Student: How does a binder cover a surface made largely of leucines, alanines and glycines, which offer few polar side-chain partners, while also accommodating the charged residues around it? That is the problem at this site on a STAS domain-containing protein from Streptomycetaceae.

The target sequence is: MNEAGGTVPLNLSTRRVDGWALAEVAGELDLVTCSQLKGFVGEILADCREPVRLIVNLAEVTFCDAHGLGILAGIHGRARRQGHRVRFVCPEGPVRRLFRLLKGTHALPLYGTMGDALAANDDLM

The starting design, an 80-residue minibinder with three helices, is: SKKEDYKLLADFLMKQHEKFIKYLDKNKELSKEEKAEAYKKFLESQFKIALDVIKKKNDPEKLEEVKETMKSFMKFIKEN

This is the structural model for those sequences.
């Protein structure tokens, strides 16, 4: 029985809320799935003539390793260079644990909830 | 197939990563700073393993993808 790729692809979807593009990410971030997320975000960013406001929601990510981290860092770095704004929703879970172990939870714009990510500019007080 | 081989590689790397996390969690002798440094070195070794396997598979598109991902990771850990 020839099953195409013994791996489960990411579940990726997008929607828009009040000027934000939201990328919903579920599943595993690893060397097998890294191109899928990179391509998905690339399409979102290319779909706009103006700078994009993007929230990447990682709440349903069940595994993340160095490859996953590299993709997230790469998304952030390229978006910044292109004038886009990117925020990451990263509640307690595998991704948050990875950042804590690396002592890098402040290195990306991580928010505990979608509500926090959407409200951050309005709630700086 | 290459797809099946990459899945086996991903599963191997995941198992090693889980073992390393358990080791760090149980370790009472290393400081938080020392654990972070050890983890960074472990993750670098994970990329080296992946790159070596992909080179043997003669898959230049995947190799470039993983190299770019590694560069982003290395920039992140150097800056933090």
């Amino acid at each position: 029985m020839n099953e195409a790729g013994g791996t489960v692809p990411l579940n990726l979807s997008t929607r828009r809320v009040d000027g934000w593009a939201l990328a919903e990410v579920a599943g595993e971030l690893d060397l097998v799935t890294c191109s899928q997320l990179k391509g998905f975000v690339g399409e979102i960013l290319a779909d706009c003539r103006e700078p994009v406001r993007l929230i990447v929601n990682l709440a349903e990510v069940t595994f993340c390793d160095a490859h996953g981290l590299g993709i997230l860092a790469g998304i952030h770095g390229r978006a910044r260079r292109q004038g886009h704004r990117v925020r990451f929703v990263c509640p307690e879970g595998p991704v948050r644990r990875l950042f804590r172990l690396l002592k890098g939870t402040h290195a990306l714009p991580l928010y505990g909830t979608m509500g926090d990510a959407l409200a951050a500019n309005d709630d700086l007080m | 197939s290459k797809k099946e081989d990459y899945k086996l590689l991903a599963d191997f790397l995941m198992k090693q990563h889980e073992k390393f996390i358990k080791y760090l969690d149980k370790n009472k002798e290393l400081s938080k700073e020392e654990k972070a440094e050890a983890y960074k070195k472990f993750l670098e070794s994970q990329f080296k393993i992946a790159l070596d396997v992909i080179k043997k598979k003669n898959d230049p598109e995947k190799l470039e993808e993983v190299k770019e991902t590694m560069k982003s990771f290395m920039k992140f850990i150097k800056e933090n």

Tutor: Every structure and effect we discuss comes from computation, not from experiment. We compare each mutant with the parent sequence, meaning the best design up to that point.

Student: What happens with Lys3Tyr, Met14Phe and Phe73Tyr together?

Tutor: The predicted effect is strongly negative. In the parent, binder Met14 rests against target Phe63, binder Phe73 touches target Leu69, and binder Lys3 has no lasting partner. The mutant cannot be placed reliably on the target, so its contacts are unknown and no single mutation can be blamed.

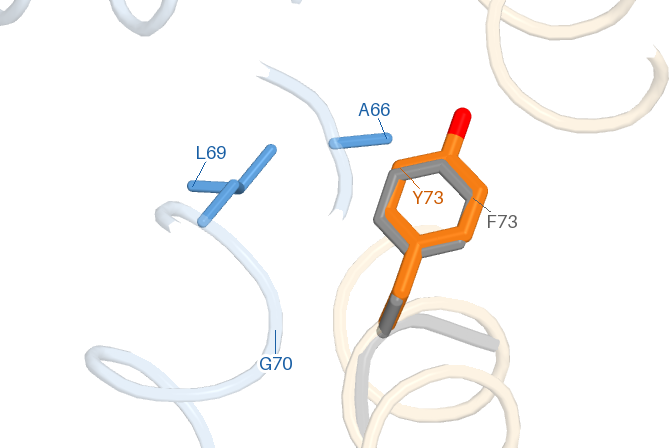
Phe73Tyr near target Ala66, Leu69 and Gly70, with the old side chain gray, the new one orange and target residues blue. In every panel, a dashed line is a polar contact in that particular model; the text counts only contacts that most of the models share.

Student: And Phe73Tyr alone, in the third helix?

Tutor: It is predicted to impair binding, and the placement is again uncertain. Tyrosine adds only a hydroxyl to the ring that meets target Leu69. A leucine side chain cannot form hydrogen bonds, so the hydroxyl may give up water and get nothing in return.

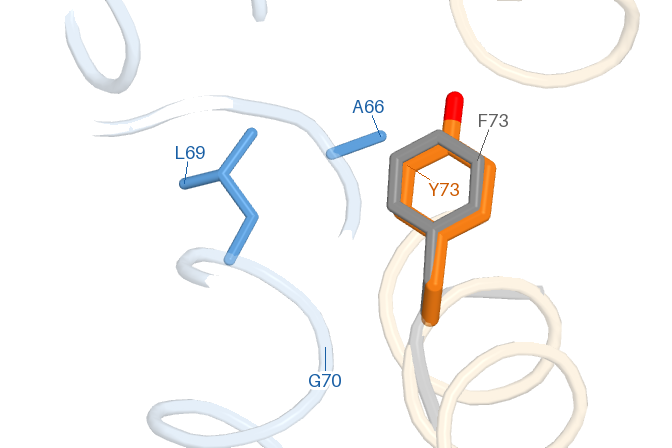
Phe73Tyr with target Ala66, Leu69 and Gly70.

Student: What about Lys3Leu, Phe47Gln and Phe73Tyr?

Tutor: That mutant is expected to be a much weaker binder, with no dependable bound arrangement. Binder Phe47, in the second helix, normally lies against target Ala66 and His67. Swapping its ring for a polar amide plausibly adds to the cost of the tyrosine, although the change at binder position 3 could matter too.

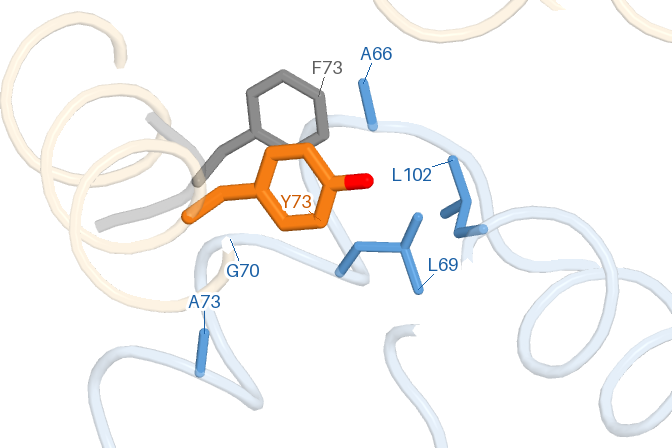
Phe73Tyr with target Ala66, Leu69, Gly70, Ala73 and Leu102.

Student: How does Glu65Gln fare?

Tutor: Predicted affinity is lower. Binder Glu65, in the third helix, sits against target Ser35, and the glutamine mutant has no trustworthy placement. The shape hardly changes, so the lost negative charge may matter, perhaps because carboxylates are good hydrogen-bond acceptors. The contacts alone do not settle it.

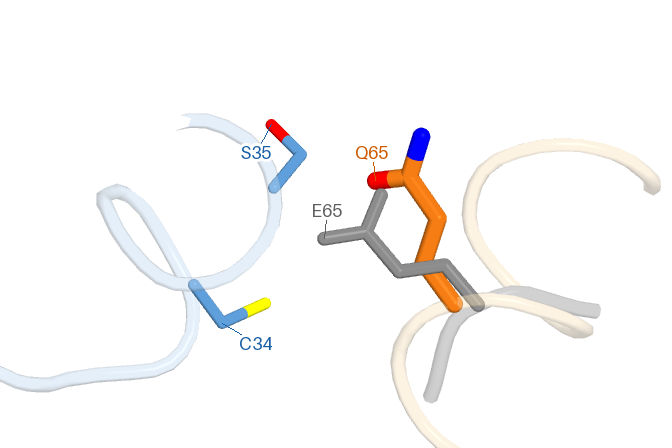
Glu65Gln laid onto the parent's pose, with target Cys34 and Ser35.

Student: What does Lys7Glu do in the first helix?

Tutor: It is predicted to boost binding greatly, and this mutant becomes the parent sequence. The lysine leans on target Thr7, whereas the glutamate only grazes target Gly6, Thr7 and Val32. Elsewhere, binder Lys40 comes into contact with target Leu102. These modest shifts do not explain so large a gain. Reversing the charge might suit the overall electrostatics or the binder's own helix, but that is conjecture.

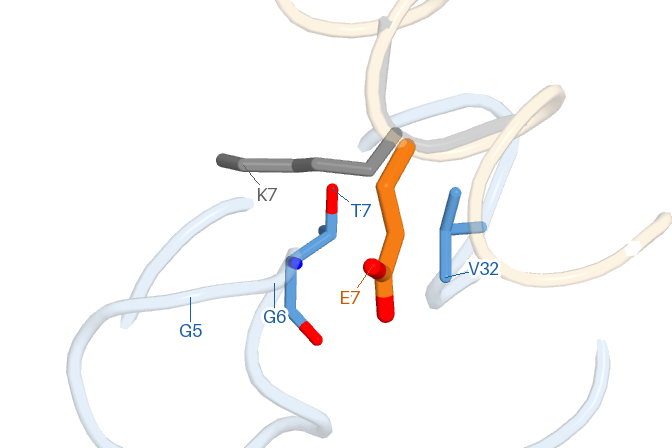
Lys7Glu with target Gly5, Gly6, Thr7 and Val32.

Student: And Phe76Glu, near the end of the third helix?

Tutor: Predicted affinity is far lower. Binder Phe76 nestles among target Leu69, Ala73, Phe99 and Ala107, all nonpolar. The mutant's position on the target is unresolved, but a likely reason for the loss is that a carboxylate is costly to remove from water and these side chains cannot compensate it.

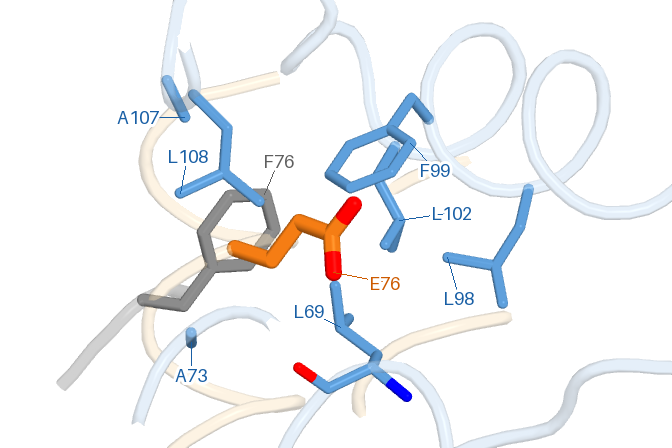
Phe76Glu laid onto the parent's pose, with target residues including Leu69, Ala73, Phe99 and Ala107.

Student: Suppose Asp25Glu and Thr69Ala accompany Phe76Glu?

Tutor: The combination is predicted to diminish binding sharply. The binder adopts a different pose, in which none of the mutated residues keeps steady contact. Binder Asp25 has none to lose, but binder Thr69 normally meets target His67, Gly70 and Ile71, and the Phe76 contacts vanish too. Since Phe76Glu is so damaging alone, we learn little about its companions.

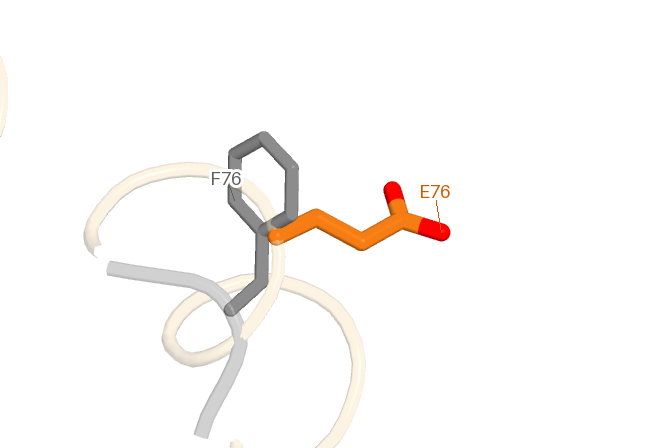
Phe76Glu with the parent binder laid onto the new pose, and no target residue near enough to draw.

Student: What of Met14Phe, Thr69Trp and Phe76Asn?

Tutor: Their predicted effect is heavily negative, and no reliable complex emerges. Tryptophan may be too bulky where the binder's threonine approaches target Gly70, and asparagine puts a small polar group in the nonpolar pocket around target Phe99. The new ring beside target Phe63 is a further unknown, and we cannot separate these causes.

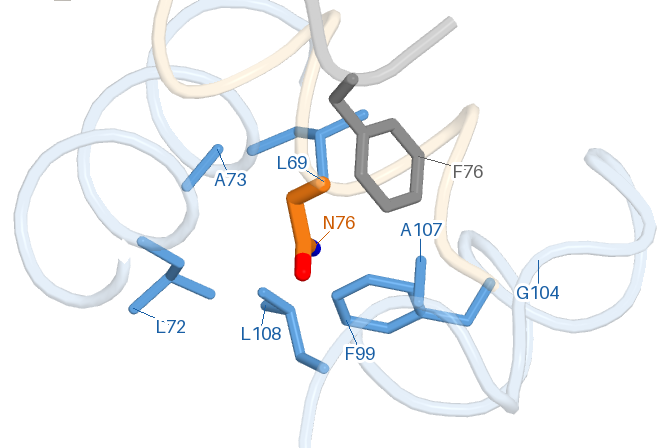
Phe76Asn laid onto the parent's pose, with target residues including Leu69, Ala73, Phe99 and Ala107.

Student: How about Met14Lys, in the first helix?

Tutor: This mutant is expected to be a weaker binder. The lysine keeps methionine's contact with target Phe63 and adds a salt bridge to target Glu28, while binder Glu65 loses touch with target Ser35. An exposed salt bridge competes with water and is often worth little, so it may not repay the loss of methionine's nonpolar surface.

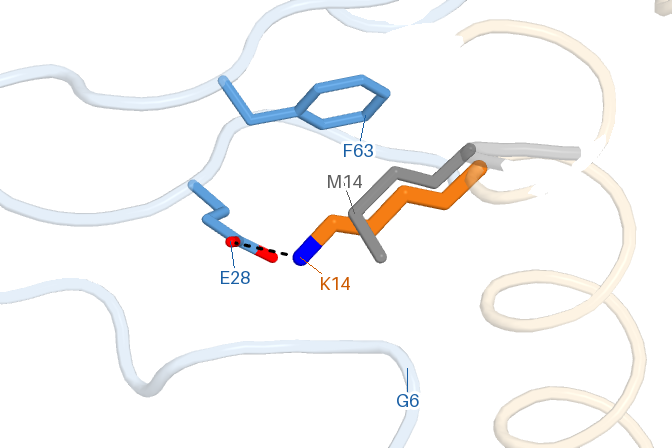
Met14Lys with target Gly6, Glu28 and Phe63.

Student: What is the outcome for Phe47Leu?

Tutor: It is predicted to impair binding severely, leaving the docking in doubt. Leucine is still hydrophobic, so that property seems insufficient here. The broad, flat ring probably covers target Ala66 and His67 in a way that a smaller, branched side chain cannot, and it may also support the binder's fold.

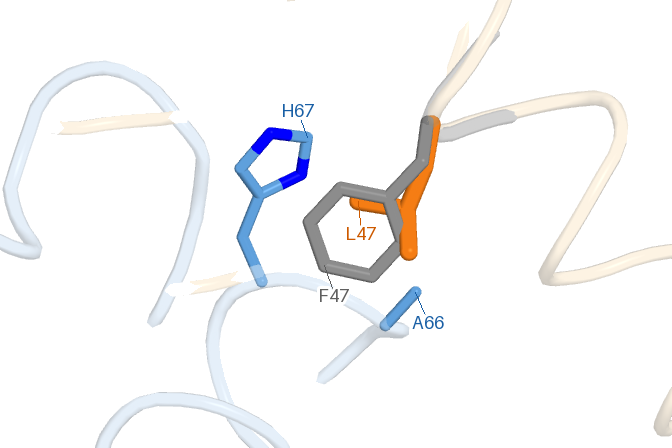
Phe47Leu laid onto the parent's pose, with target Ala66 and His67.

Student: And the same substitution elsewhere, Phe76Leu?

Tutor: Predicted affinity is essentially unchanged, so we keep the parent. Leucine retains the contacts with target Ala73, Phe99 and Ala107, and trades target Leu69 for Leu108. This pocket apparently accepts nonpolar bulk without requiring an aromatic ring.

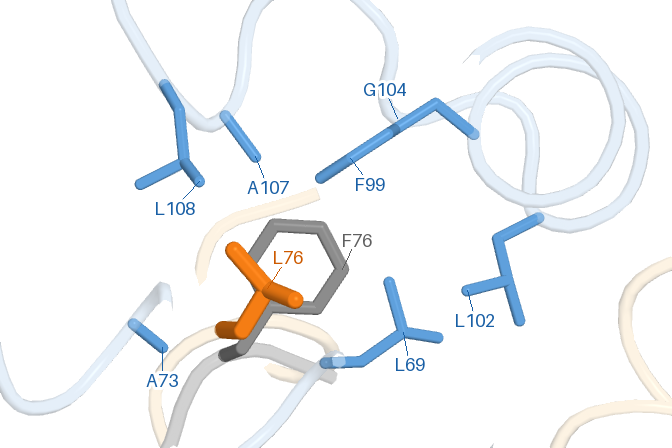
Phe76Leu with target residues including Leu69, Ala73, Phe99, Ala107 and Leu108.

Student: What do Lys40Arg, Glu68Phe and Phe76Tyr give?

Tutor: The predicted effect is negative. Binder Arg40 merely brushes target Leu102, which the lysine contacts more fully. Binder Phe68 leans on target Lys38, where this parent's glutamate has no steady contact. Binder Tyr76 stays in the pocket, losing target Leu69 but reaching Leu108 and hydrogen bonding to the backbone of target Gly104. The added contacts bring no net benefit, and they do not reveal which mutation is costly.

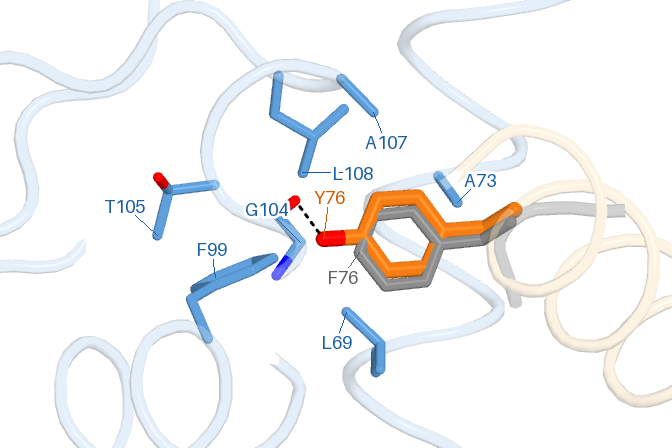
Phe76Tyr with target residues including Ala73, Phe99, Gly104, Ala107 and Leu108.

Student: What about Tyr39Leu, Thr69Ala and Ser72Asp?

Tutor: Together they are predicted to improve binding, and all three pass into the parent sequence. Binder Leu39, in the second helix, keeps target Leu101 and Leu102 but lets go of Leu98. Binder Ala69 touches only target Ile71, giving up His67 and Gly70. Binder Asp72 keeps serine's contact with target Gly70, adds Gly74 and forms a salt bridge with target Arg78.

The first helix gains as well: binder Tyr6 meets target Leu31, binder Glu18 meets target Phe63, and binder His17 hydrogen bonds to the backbone of target Cys64. Binder Lys40 leaves target Leu102. Smaller side chains may let the helices settle more closely, and the salt bridge may help, but the credit belongs to the set.

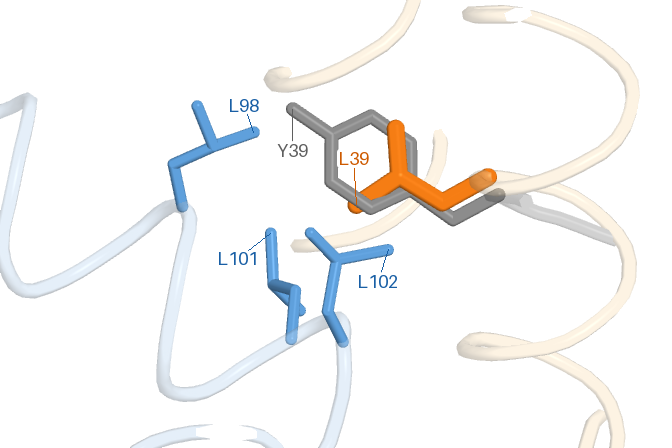
Tyr39Leu with target Leu98, Leu101 and Leu102.

Student: How do Leu13Thr, Phe76Glu and Ile77Val perform?

Tutor: Predicted affinity is lower. Binder Thr13 contacts target Asp65, whereas the leucine skims target Leu31 and His67. Binder Val77 lightly touches target Thr105, where the isoleucine has no stable partner. Binder Glu76 lies by target Ala73, Thr105 and Leu108, abandoning Leu69, Phe99 and Ala107. The hydrogen bond from binder Glu65 to target Ser35 also goes, as does binder Asn80's contact with target Ala107. I suspect the vacated pocket, though these mutations come as a group.

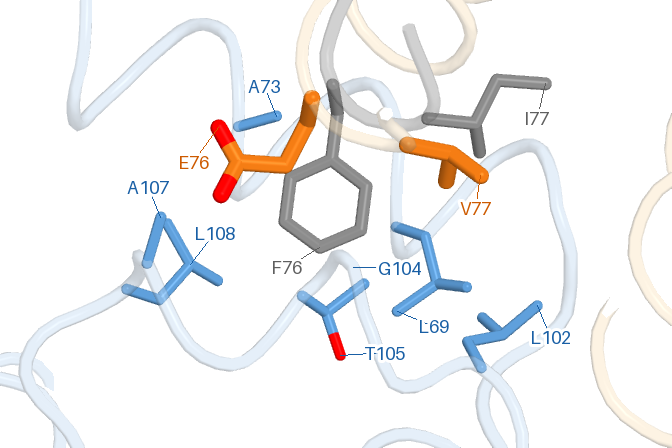
Phe76Glu and Ile77Val with target residues including Leu69, Ala73, Thr105, Ala107 and Leu108.

Student: And Phe76Glu alone in this parent?

Tutor: It is predicted to diminish binding. The glutamate touches target Ala73 and His106 and hydrogen bonds to the backbone of target Ala107, but misses Leu69 and Phe99. Binder His17 gains target Leu98, while binder Tyr6, Ile21 and Asp72 lose target Leu31, Leu101 and Gly70, respectively. The penalty is milder than in the earlier parent, yet a hydrogen bond seems a poor substitute for filling the pocket.

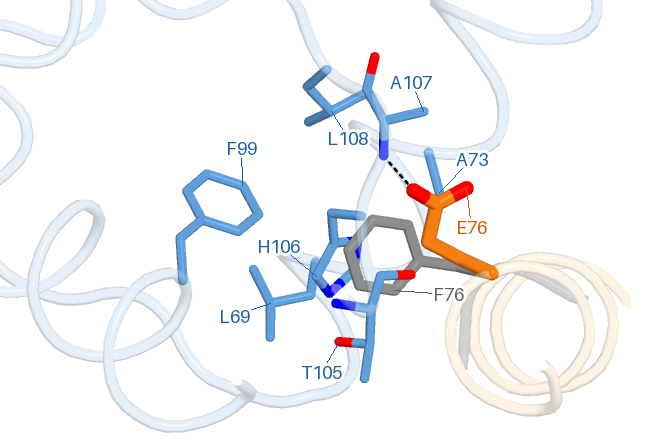
Phe76Glu with target residues including Ala73, Phe99, His106 and Ala107.

Student: What follows from Glu33Tyr, Phe47Ile and Phe73Tyr?

Tutor: We expect a far weaker binder, whose placement is unreliable. Tyrosine cannot reproduce the salt bridge from binder Glu33 to target Lys103. The other mutations remove the ring beside target Ala66 and His67 and add a hydroxyl near target Leu69. That fits the earlier results at binder positions 47 and 73, without showing each one's share.

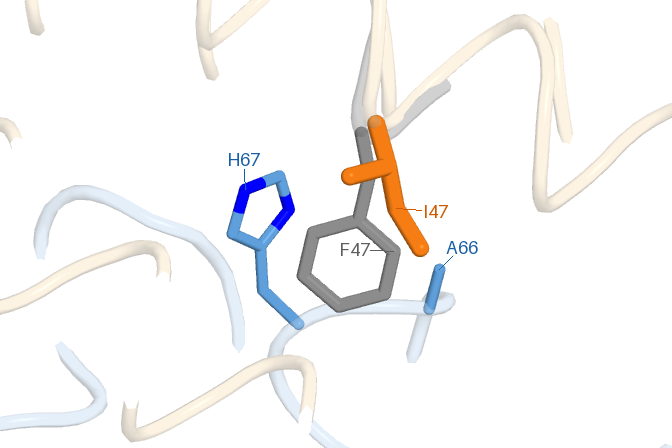
Phe47Ile laid onto the parent's pose, with target Ala66 and His67.

Student: And Glu33Lys, Phe47Ala and Glu65Ile?

Tutor: The predicted effect is strongly negative, with no credible bound structure. In the parent's arrangement, binder Lys33 would face a like charge in target Lys103, binder Ala47 would leave a gap at target Ala66 and His67, and binder Ile65 could not hydrogen bond to target Ser35 through its side chain. Any of these could contribute.

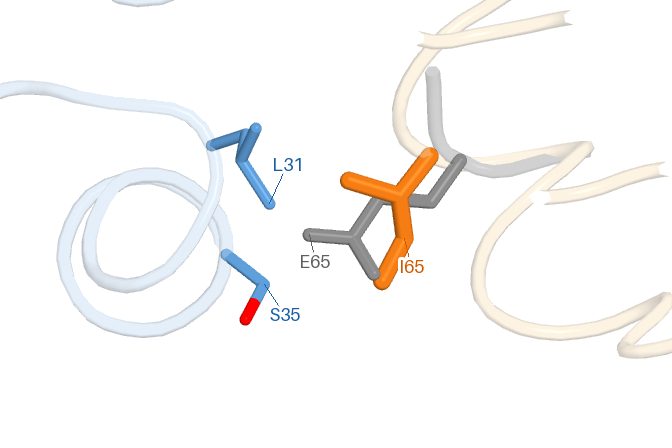
Glu65Ile laid onto the parent's pose, with target Leu31 and Ser35.

Student: Which design is best overall?

Tutor: The one carrying Lys7Glu, Tyr39Leu, Thr69Ala and Ser72Asp. Its interface is modelled with confidence, and its predicted affinity is much higher than that of the starting design.

Its sequence is: SKKEDYELLADFLMKQHEKFIKYLDKNKELSKEEKAEALKKFLESQFKIALDVIKKKNDPEKLEEVKEAMKDFMKFIKEN

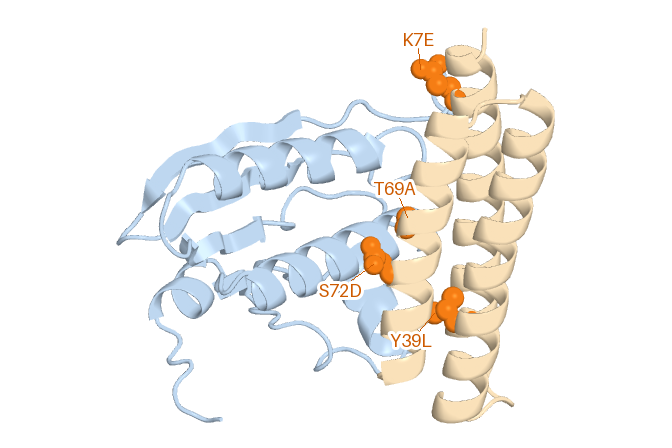
The final complex, with the target pale blue, the binder pale orange and side chains that differ from the start as orange spheres.

Student: So what does this target want from a binder?

Tutor: The predictions favor a nonpolar center. That means binder Phe47 against target Ala66 and His67, binder Phe73 against target Leu69, and phenylalanine or leucine at binder position 76, near target Phe99. Methionine is preferred to lysine at binder position 14, beside target Phe63.

Around that center, they favor glutamate at binder position 7, for unclear reasons, and at position 65, by target Ser35. Binder Leu39, Ala69 and Asp72 are favored as a set, with the aspartate facing target Arg78. Binder Glu33 pairs with target Lys103, though its value is not isolated.

They argue against shrinking binder Phe47, adding a hydroxyl to Phe73, putting glutamate at position 76 or neutralizing Glu65. A new salt bridge or hydrogen bond is not expected to help when it costs a good nonpolar fit.